A phenylalanine near the C-terminus of the target, a type II toxin-antitoxin RelE/ParE family toxin from Salinibacter, offers an aromatic surface among charged neighbors. A 94-residue minibinder was modelled against this site. All structures and binding changes here were computed, not measured.

Target sequence: MVDCLLKGSRHEIHYIREGTRTFQDWVDDQRATGPMAAEVRDDPSISDRSVSPPEWKKLLAACKRIAQHGYQQLAKTNVVKTWVDYDGTEVAEIRKGGIRVFFFEEEPVPDEGPSRLILTHGYRKQTDETPDREIEHFIHLREQYYRQKFDAE

Starting binder: SPDVTADQAREILEVLQEGYEAISKARKKGDKKRYKAAKERLYRKIKALLAKYGRGPNPPRVMRKLAVLAAVIKSGASPFIFIELLEELIELLI

In silico complex, binder last:
């Protein structure tokens, strides 16, 4: 299901573990040390499975700001972009340099404490437009999450 | 965890069926404004049911599933997953 990345006063930030191309890939890459991490860092076609240590540090700093102040406050900056997709579905992403991370909000039920932001996956920016395949993957991971959560009760 | 009583199940089912009918009607007509309003109304009624029957450390399974449905509505998830889960919860209560 999910693990916790960090907590702030407005949000807890969690990420999807299970599935293909989830945020877990970046967490695993950052926990790994040694030649494999260095090798991926030097590849000009860096895959969606890794980010450089400086990129990771900047992403975590952005997540901390979002968790402390709220993602809607950061949507007034270039750090968070939110929009509504073709069937009324809310879509949101964290934007830092050349990387993008999709997320959705889950409020606590009952209404107690900070809401959760669930990071689905990250990808590398290739153009100024968000690719349709990444939006479709986000929708898939969110649907998988809620299906699993419902079935688990 | 014990399930809900028959009276509670009827109350919950009435809320869910009313919401399902309103949402289905709005979708069939392509009325995005009514669809959003029907979702918000259903969400509010689900929250009221959760306050009424879903409190405590070990609420009934039906109430735990209802809480997930509330989260799905609030998340802005697509109609496909939302309606699928709504239908399944209705079936559980029939």
């Amino acid at each position: 299901m999910v693990d916790c990345l960090l907590k702030g006063s407005r949000h807890e930030i969690h990420y999807i573990r299970e599935g293909t191309r989830t945020f877990q890939d970046w967490v695993d890459d950052q926990r790994a040390t040694g030649p494999m991490a260095a090798e991926v860092r030097d590849d000009p076609s860096i895959s969606d499975r890794s980010v450089s240590p400086p990129e990771w540090k900047k992403l975590l700093a952005a997540c901390k700001r979002i968790a402390q102040h709220g993602y809607q406050q950061l949507a007034k900056t270039n750090v968070v972009k939110t929009w509504v997709d073709y069937d009324g579905t809310e879509v949101a992403e964290i934007r830092k340099g050349g990387i993008r991370v999709f997320f959705f909000e889950e409020e606590p039920v009952p209404d107690e404490g900070p809401s959760r932001l669930i990071l689905t996956h990250g990808y590398r920016k290739q153009t100024d437009e968000t690719p349709d395949r990444e939006i479709e993957h986000f929708i898939h991971l969110r649907e998988q999450y809620y299906r699993q959560k419902f079935d688990a009760e | 965890s014990p399930d809900v009583t028959a009276d509670q199940a009827r109350e919950i089912l009435e809320v869910l069926q009313e919401g399902y009918e309103a949402i289905s009607k709005a979708r069939k007509k392509g009325d995005k404004k009514r669809y959003k309003a029907a979702k918000e109304r259903l969400y509010r009624k689900i929250k009221a049911l959760l306050a009424k029957y879903g409190r405590g450390p070990n609420p009934p399974r039906v109430m735990r599933k209802l809480a997930v449905l509330a989260a799905v509505i609030k998340s802005g998830a697509s109609p496909f997953i939302f309606i699928e889960l709504l239908e399944e919860l209705i079936e559980l209560l029939i």

That residue, Phe150, shares a target helix with Glu143, Tyr146 and Arg147. The binder's third and fourth helices lay against it, the third also reaching the target loop carrying Glu107 and Val109. Each design mutated the reference, meaning the best binder so far. Residues numbered above 94 always belong to the target.

## Design 1: Lys65 and Pro79

Mutating lysine 65 to glutamate and proline 79 to alanine greatly impaired predicted binding. Lys65 had hydrogen-bonded to the backbone of target Phe150 and Glu153, whereas Pro79 only grazed target Asp87. Glutamate cannot donate those bonds and might repel Glu153, but the variant could not be placed reliably, leaving this explanation tentative.

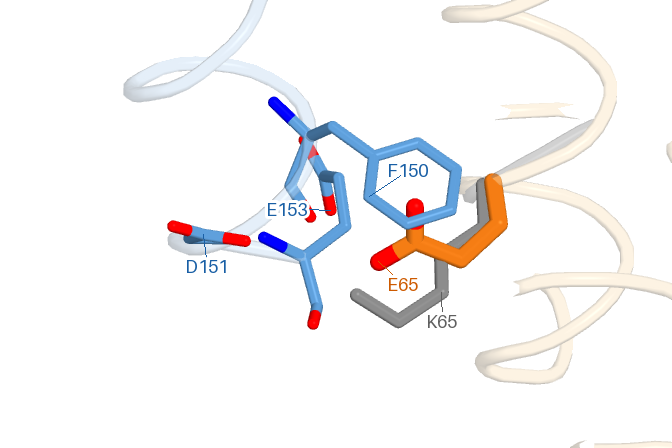
Lysine 65 to glutamate, overlaid on the earlier pose near Phe150, Asp151 and Glu153, with the old side chain gray, the new orange and target residues blue. In every panel, a dashed line is a polar contact in that particular model; some don't hold up in repeat predictions, and the text doesn't count them.

## Design 2: Val68 and Glu88

Two conservative mutations, valine 68 to isoleucine and glutamate 88 to aspartate, left predicted binding about the same. Ile68 still rested against target Lys149 and Phe150, and Asp88 kept the salt bridge to Arg147. The starting binder remained the reference.

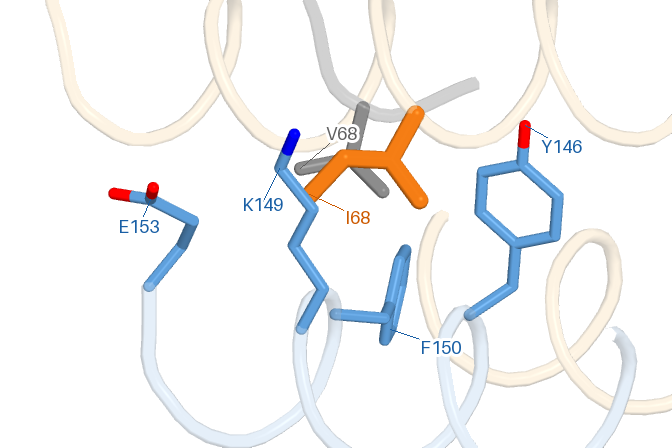
Valine 68 to isoleucine, beside target Tyr146, Lys149 and Phe150.

## Design 3: Tyr43 and Ala71

Taken together, tyrosine 43 to arginine and alanine 71 to serine appeared to favor binding in the model. Tyr43, in the second helix, had hardly reached target Glu107; arginine formed a salt bridge with it, as did binder Lys47. Ser71 retained alanine's contact with Tyr146 and added a hydrogen bond to the Glu107 backbone. Either mutation may have helped secure this acidic loop, and both entered the reference.

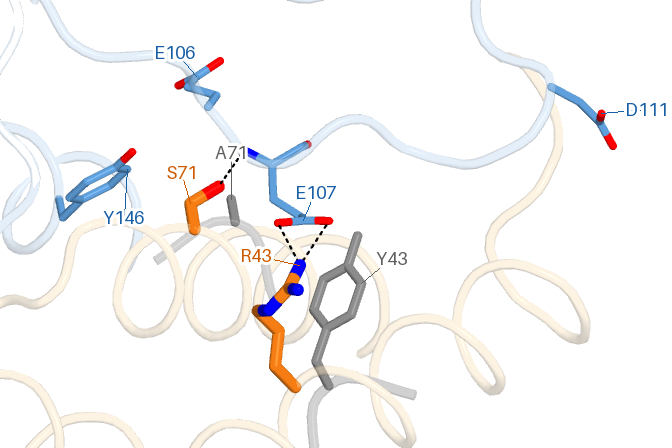
Alanine 71 to serine and tyrosine 43 to arginine, with target Glu107 and Tyr146.

## Design 4: Lys65 and Ser75

For lysine 65 to arginine with serine 75 to aspartate, the prediction was reduced binding. Arg65 preserved lysine's contacts. Asp75 gained a hydrogen bond to target Tyr146 but lost serine's backbone bond to target Glu90. An added negative charge near that glutamate may have been unfavorable. Neither mutation was kept.

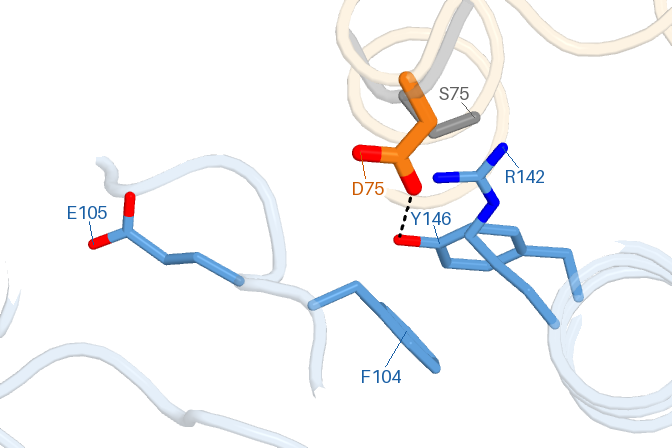
Serine 75 to aspartate, near target Glu105, Arg142 and Tyr146.

## Design 5: Lys47 and Val68

Following mutation of lysine 47 to isoleucine and valine 68 to glycine, predicted binding fell sharply. Binder positions 43 and 47 both lost their salt bridges to Glu107, and glycine gave up valine's packing against Tyr146, Lys149 and Phe150. Glycine may also have loosened the third helix. Both mutations were discarded.

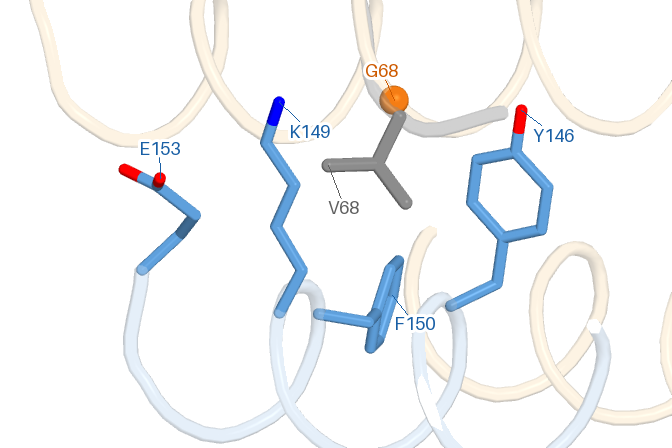
Valine 68 to glycine, opposite target Tyr146, Lys149 and Phe150.

## Design 6: Thr5 and Met63

In predicted binding, the variant with threonine 5 to proline and methionine 63 to leucine was essentially unchanged. Neither position, one in the opening loop and one in the third helix, consistently touched the target before or after. The reference stood.

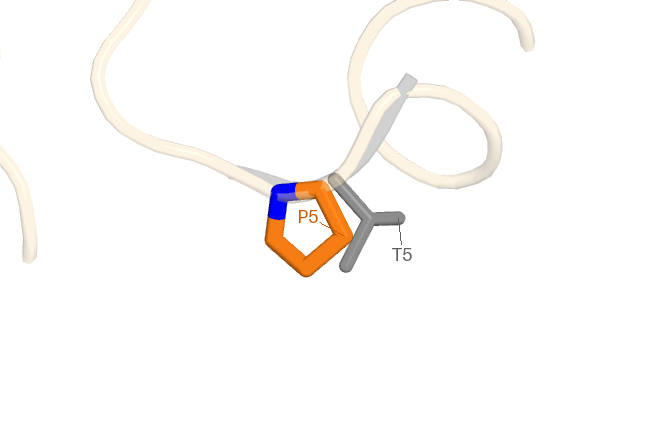
Threonine 5 to proline, with no target residue nearby.

## Design 7: Lys74 and Ile81

A like-for-like pair, lysine 74 to arginine and isoleucine 81 to leucine, left modelled binding roughly as it was. Arg74 formed salt bridges with target Glu105 and Glu107, where lysine had bridged only Glu105, and Leu81 still leaned on Glu143. Binder Ser75 lost its backbone bond to target Glu90, perhaps offsetting any gain. Neither mutation was retained.

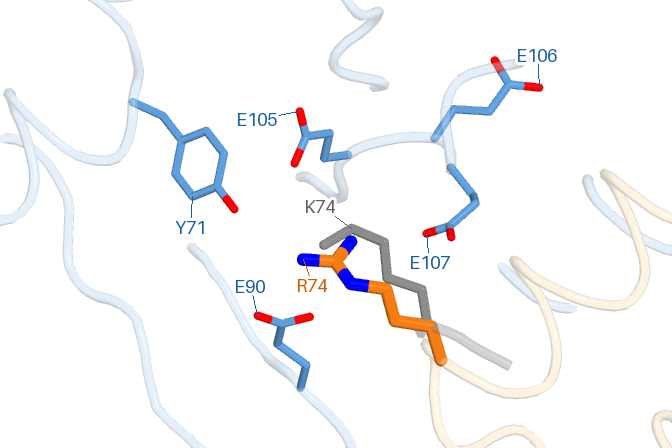
Lysine 74 to arginine, among target Glu90, Glu105 and Glu107.

## Design 8: Arg43 and Ala51

As a pair, arginine 43 to histidine and alanine 51 to valine were predicted to favor binding. His43 replaced the salt bridge to target Glu107 with a hydrogen bond and packing, while binder Lys47 reached Val109. However, Val51 lost alanine's contact with Pro110, and binder Ser71 lost its bond to Glu107. Histidine may fit the loop better, though these mixed changes do not establish that. This design became the reference.

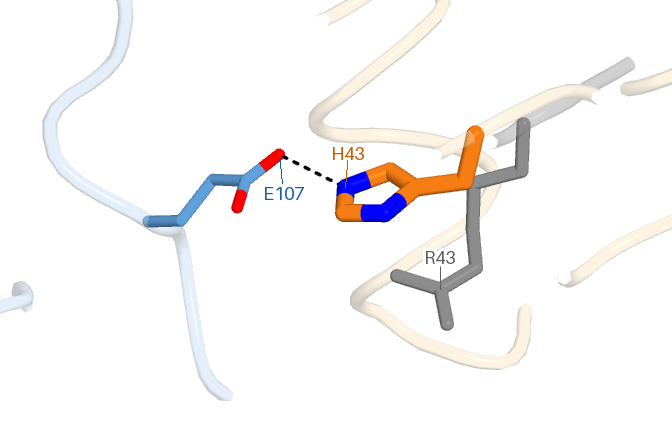
Arginine 43 to histidine, beside target Glu107.

## Design 9: Leu85 and Glu88

Next came leucine 85 to aspartate and glutamate 88 to lysine, and the predicted effect was weaker binding. Both fourth-helix positions still touched target Phe150, but Lys88 paired with Asp151 where glutamate had paired with Arg147. Placing a carboxylate against the aromatic ring plausibly cost more than the new pairing returned. The reference was unchanged.

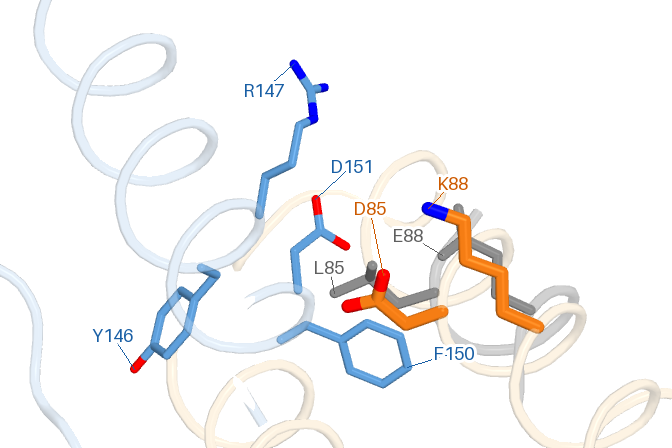
Glutamate 88 to lysine and leucine 85 to aspartate, facing target Arg147, Phe150 and Asp151.

## Design 10: Gly54 and Arg55

After glycine 54 to tryptophan and arginine 55 to leucine, computed binding was greatly reduced. These binder loop residues had only brushed target Pro110, and their replacements made no lasting contact. Yet binder His43 and Lys47 lost their bonds to Glu107, suggesting that an altered loop shifted the second helix. Both mutations were dropped.

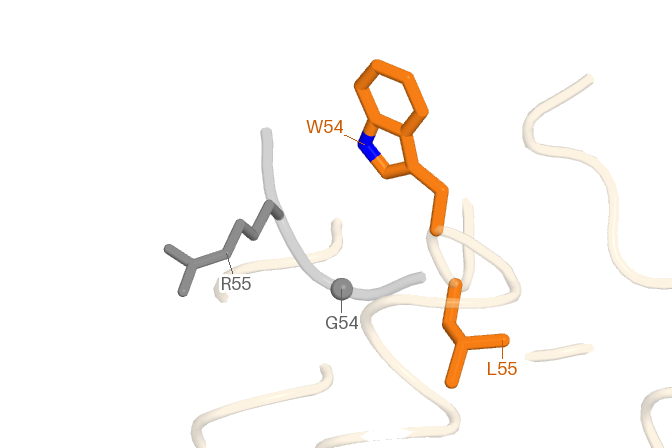
Arginine 55 to leucine and glycine 54 to tryptophan, with the old binder overlaid on the new pose and no target residue nearby.

## Design 11: Lys47 and Ala67

The variant with lysine 47 to serine and alanine 67 to tyrosine had impaired predicted binding. Tyr67 pressed against target Val109, which alanine had scarcely reached. Ser47, however, surrendered both the Glu107 salt bridge and the Val109 contact, and binder His43 lost its hydrogen bond. The new packing apparently could not compensate, and the reference stayed.

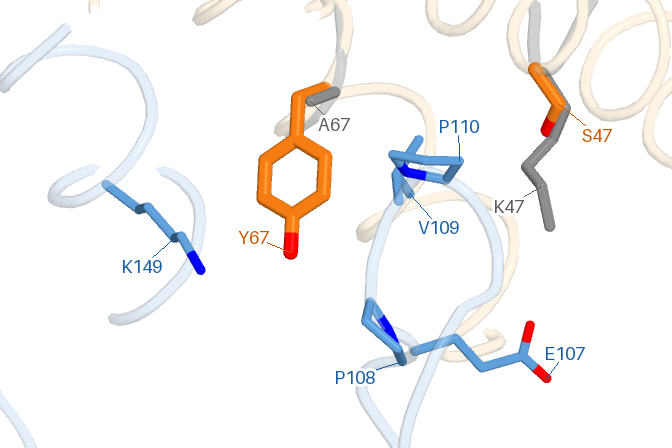
Alanine 67 to tyrosine and lysine 47 to serine, near target Glu107, Val109 and Pro110.

## Design 12: His43 and Gly76

Two amide substitutions, histidine 43 to asparagine and glycine 76 to asparagine, greatly weakened predicted binding. Asn43 no longer held target Glu107. In the loop after the third helix, Gly76 had used its backbone to bond with target Glu90 and Arg142; asparagine bonded to the backbone of target Gly88 instead. Either loss could have mattered, and neither mutation was kept.

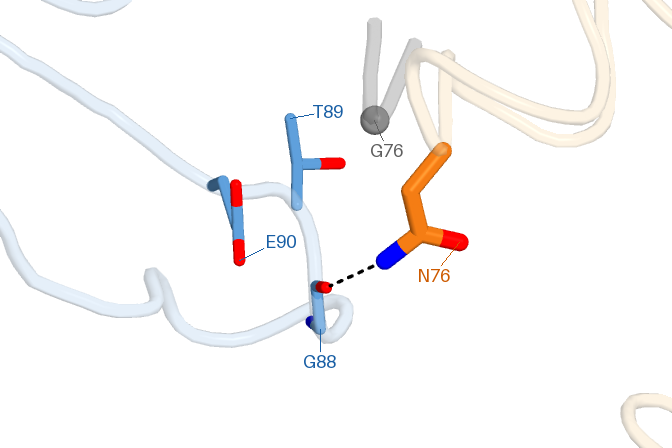
Glycine 76 to asparagine, beside target Gly88, Thr89 and Glu90.

## Design 13: Ala67 and Leu89

Together, alanine 67 to proline and leucine 89 to histidine appeared neutral for modelled binding. Their marginal contacts with target Val109 and Phe150, respectively, disappeared. Binder Phe82 settled against the target helix while Ser78 and Ile81 released Glu143, possibly an even trade. The reference remained.

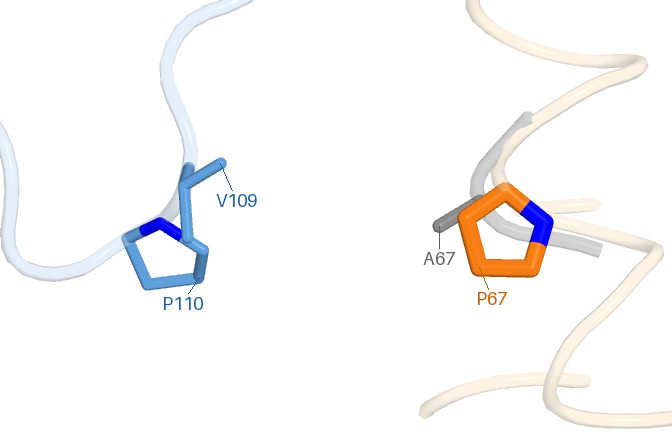
Alanine 67 to proline, near target Val109 and Pro110.

## Design 14: Leu50 and Arg55

For leucine 50 to methionine with arginine 55 to valine, the prediction was much weaker binding. Leu50 had rested on target Val109, and Arg55 had skimmed Pro110. No dependable bound arrangement emerged, so new contacts could not be read. Both mutations were discarded.

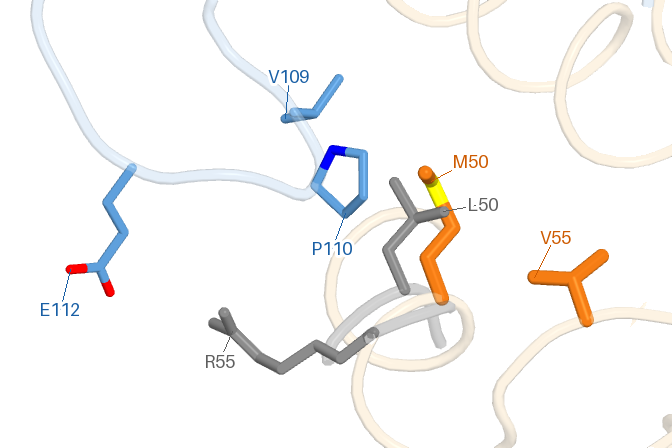
Leucine 50 to methionine and arginine 55 to valine, overlaid on the earlier pose near target Val109, Pro110 and Glu112.

## Design 15: Met63 and Glu87

Following methionine 63 to leucine and glutamate 87 to lysine, predicted binding was enhanced. Neither position steadily touched the target before or after, so contacts do not explain the gain. Leu63 had appeared in the neutral sixth design, hinting that Lys87 mattered, perhaps through distant attraction to the acidic site, but it was never tested alone. Both joined the reference.

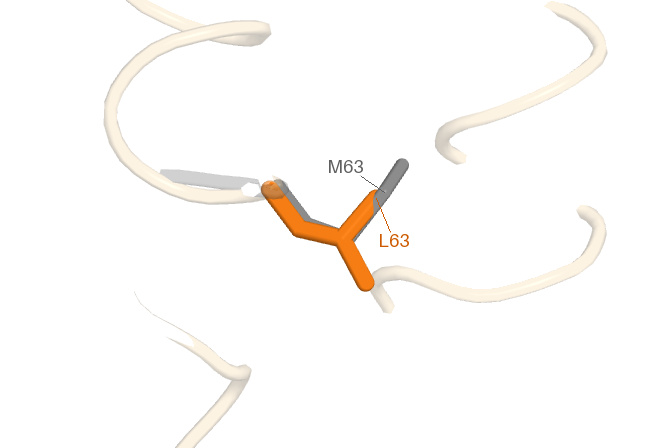
Methionine 63 to leucine, with no target residue nearby.

## Design 16: Leu50 and Gly76

With leucine 50 to isoleucine and glycine 76 to glutamine, predicted binding was severely impaired. Ile50 made firmer contact with target Pro110, but Gln76 lost glycine's backbone bonds to target Glu90 and Arg142. Asparagine had lost them too, suggesting that this turn needed glycine's small size or flexibility. Neither mutation was kept.

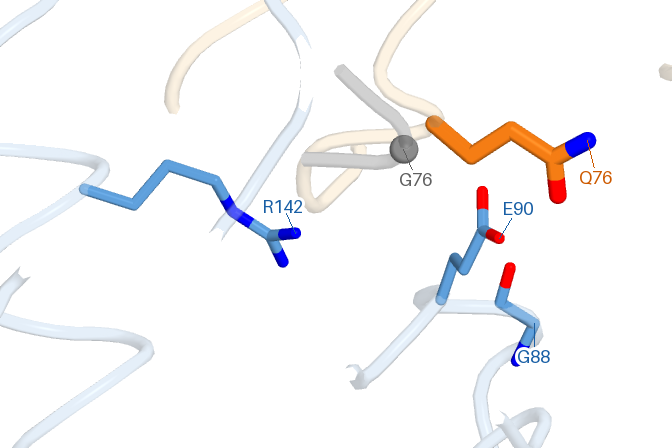
Glycine 76 to glutamine, near target Gly88, Glu90 and Arg142.

## What the predictions favor

Design 15 was the best overall, with a confidently modelled interface and far better predicted binding than the start. It carried His43, Val51, Leu63, Ser71 and Lys87.

Final binder: SPDVTADQAREILEVLQEGYEAISKARKKGDKKRYKAAKERLHRKIKALLVKYGRGPNPPRVLRKLAVLASVIKSGASPFIFIELLKELIELLI

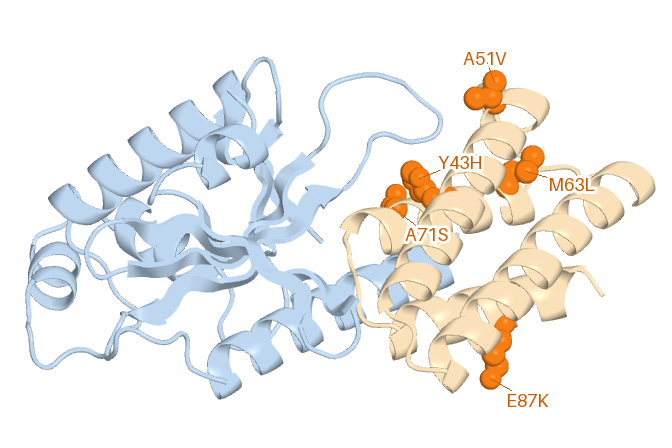
The final complex, with the target pale blue, the binder pale orange and side chains that differ from the start as orange spheres.

Along the target helix, the predictions favor hydrophobic binder side chains: valine or isoleucine at 68 and leucine at 85 against Phe150, with Val72 against Tyr146. Complementary charges border this patch, with binder Glu84 and an acid at 88 meeting Arg147, and binder Arg64 and Lys65 meeting the terminal Glu153. At the target's Glu107 loop, the favored partners are a hydrogen-bonding histidine at 43 and a long, positive lysine at 47. Glycine at 76 lets the binder backbone pair with target Glu90.

Because mutations came in pairs, individual preferences remain inferences. With that caution, the predictions argue against acids at binder positions 65, 75 and 85, removing the side chain at 68, replacing Lys47 or Gly76, and placing hydrophobic residues in the loop around Arg55, even though that loop hardly met the target.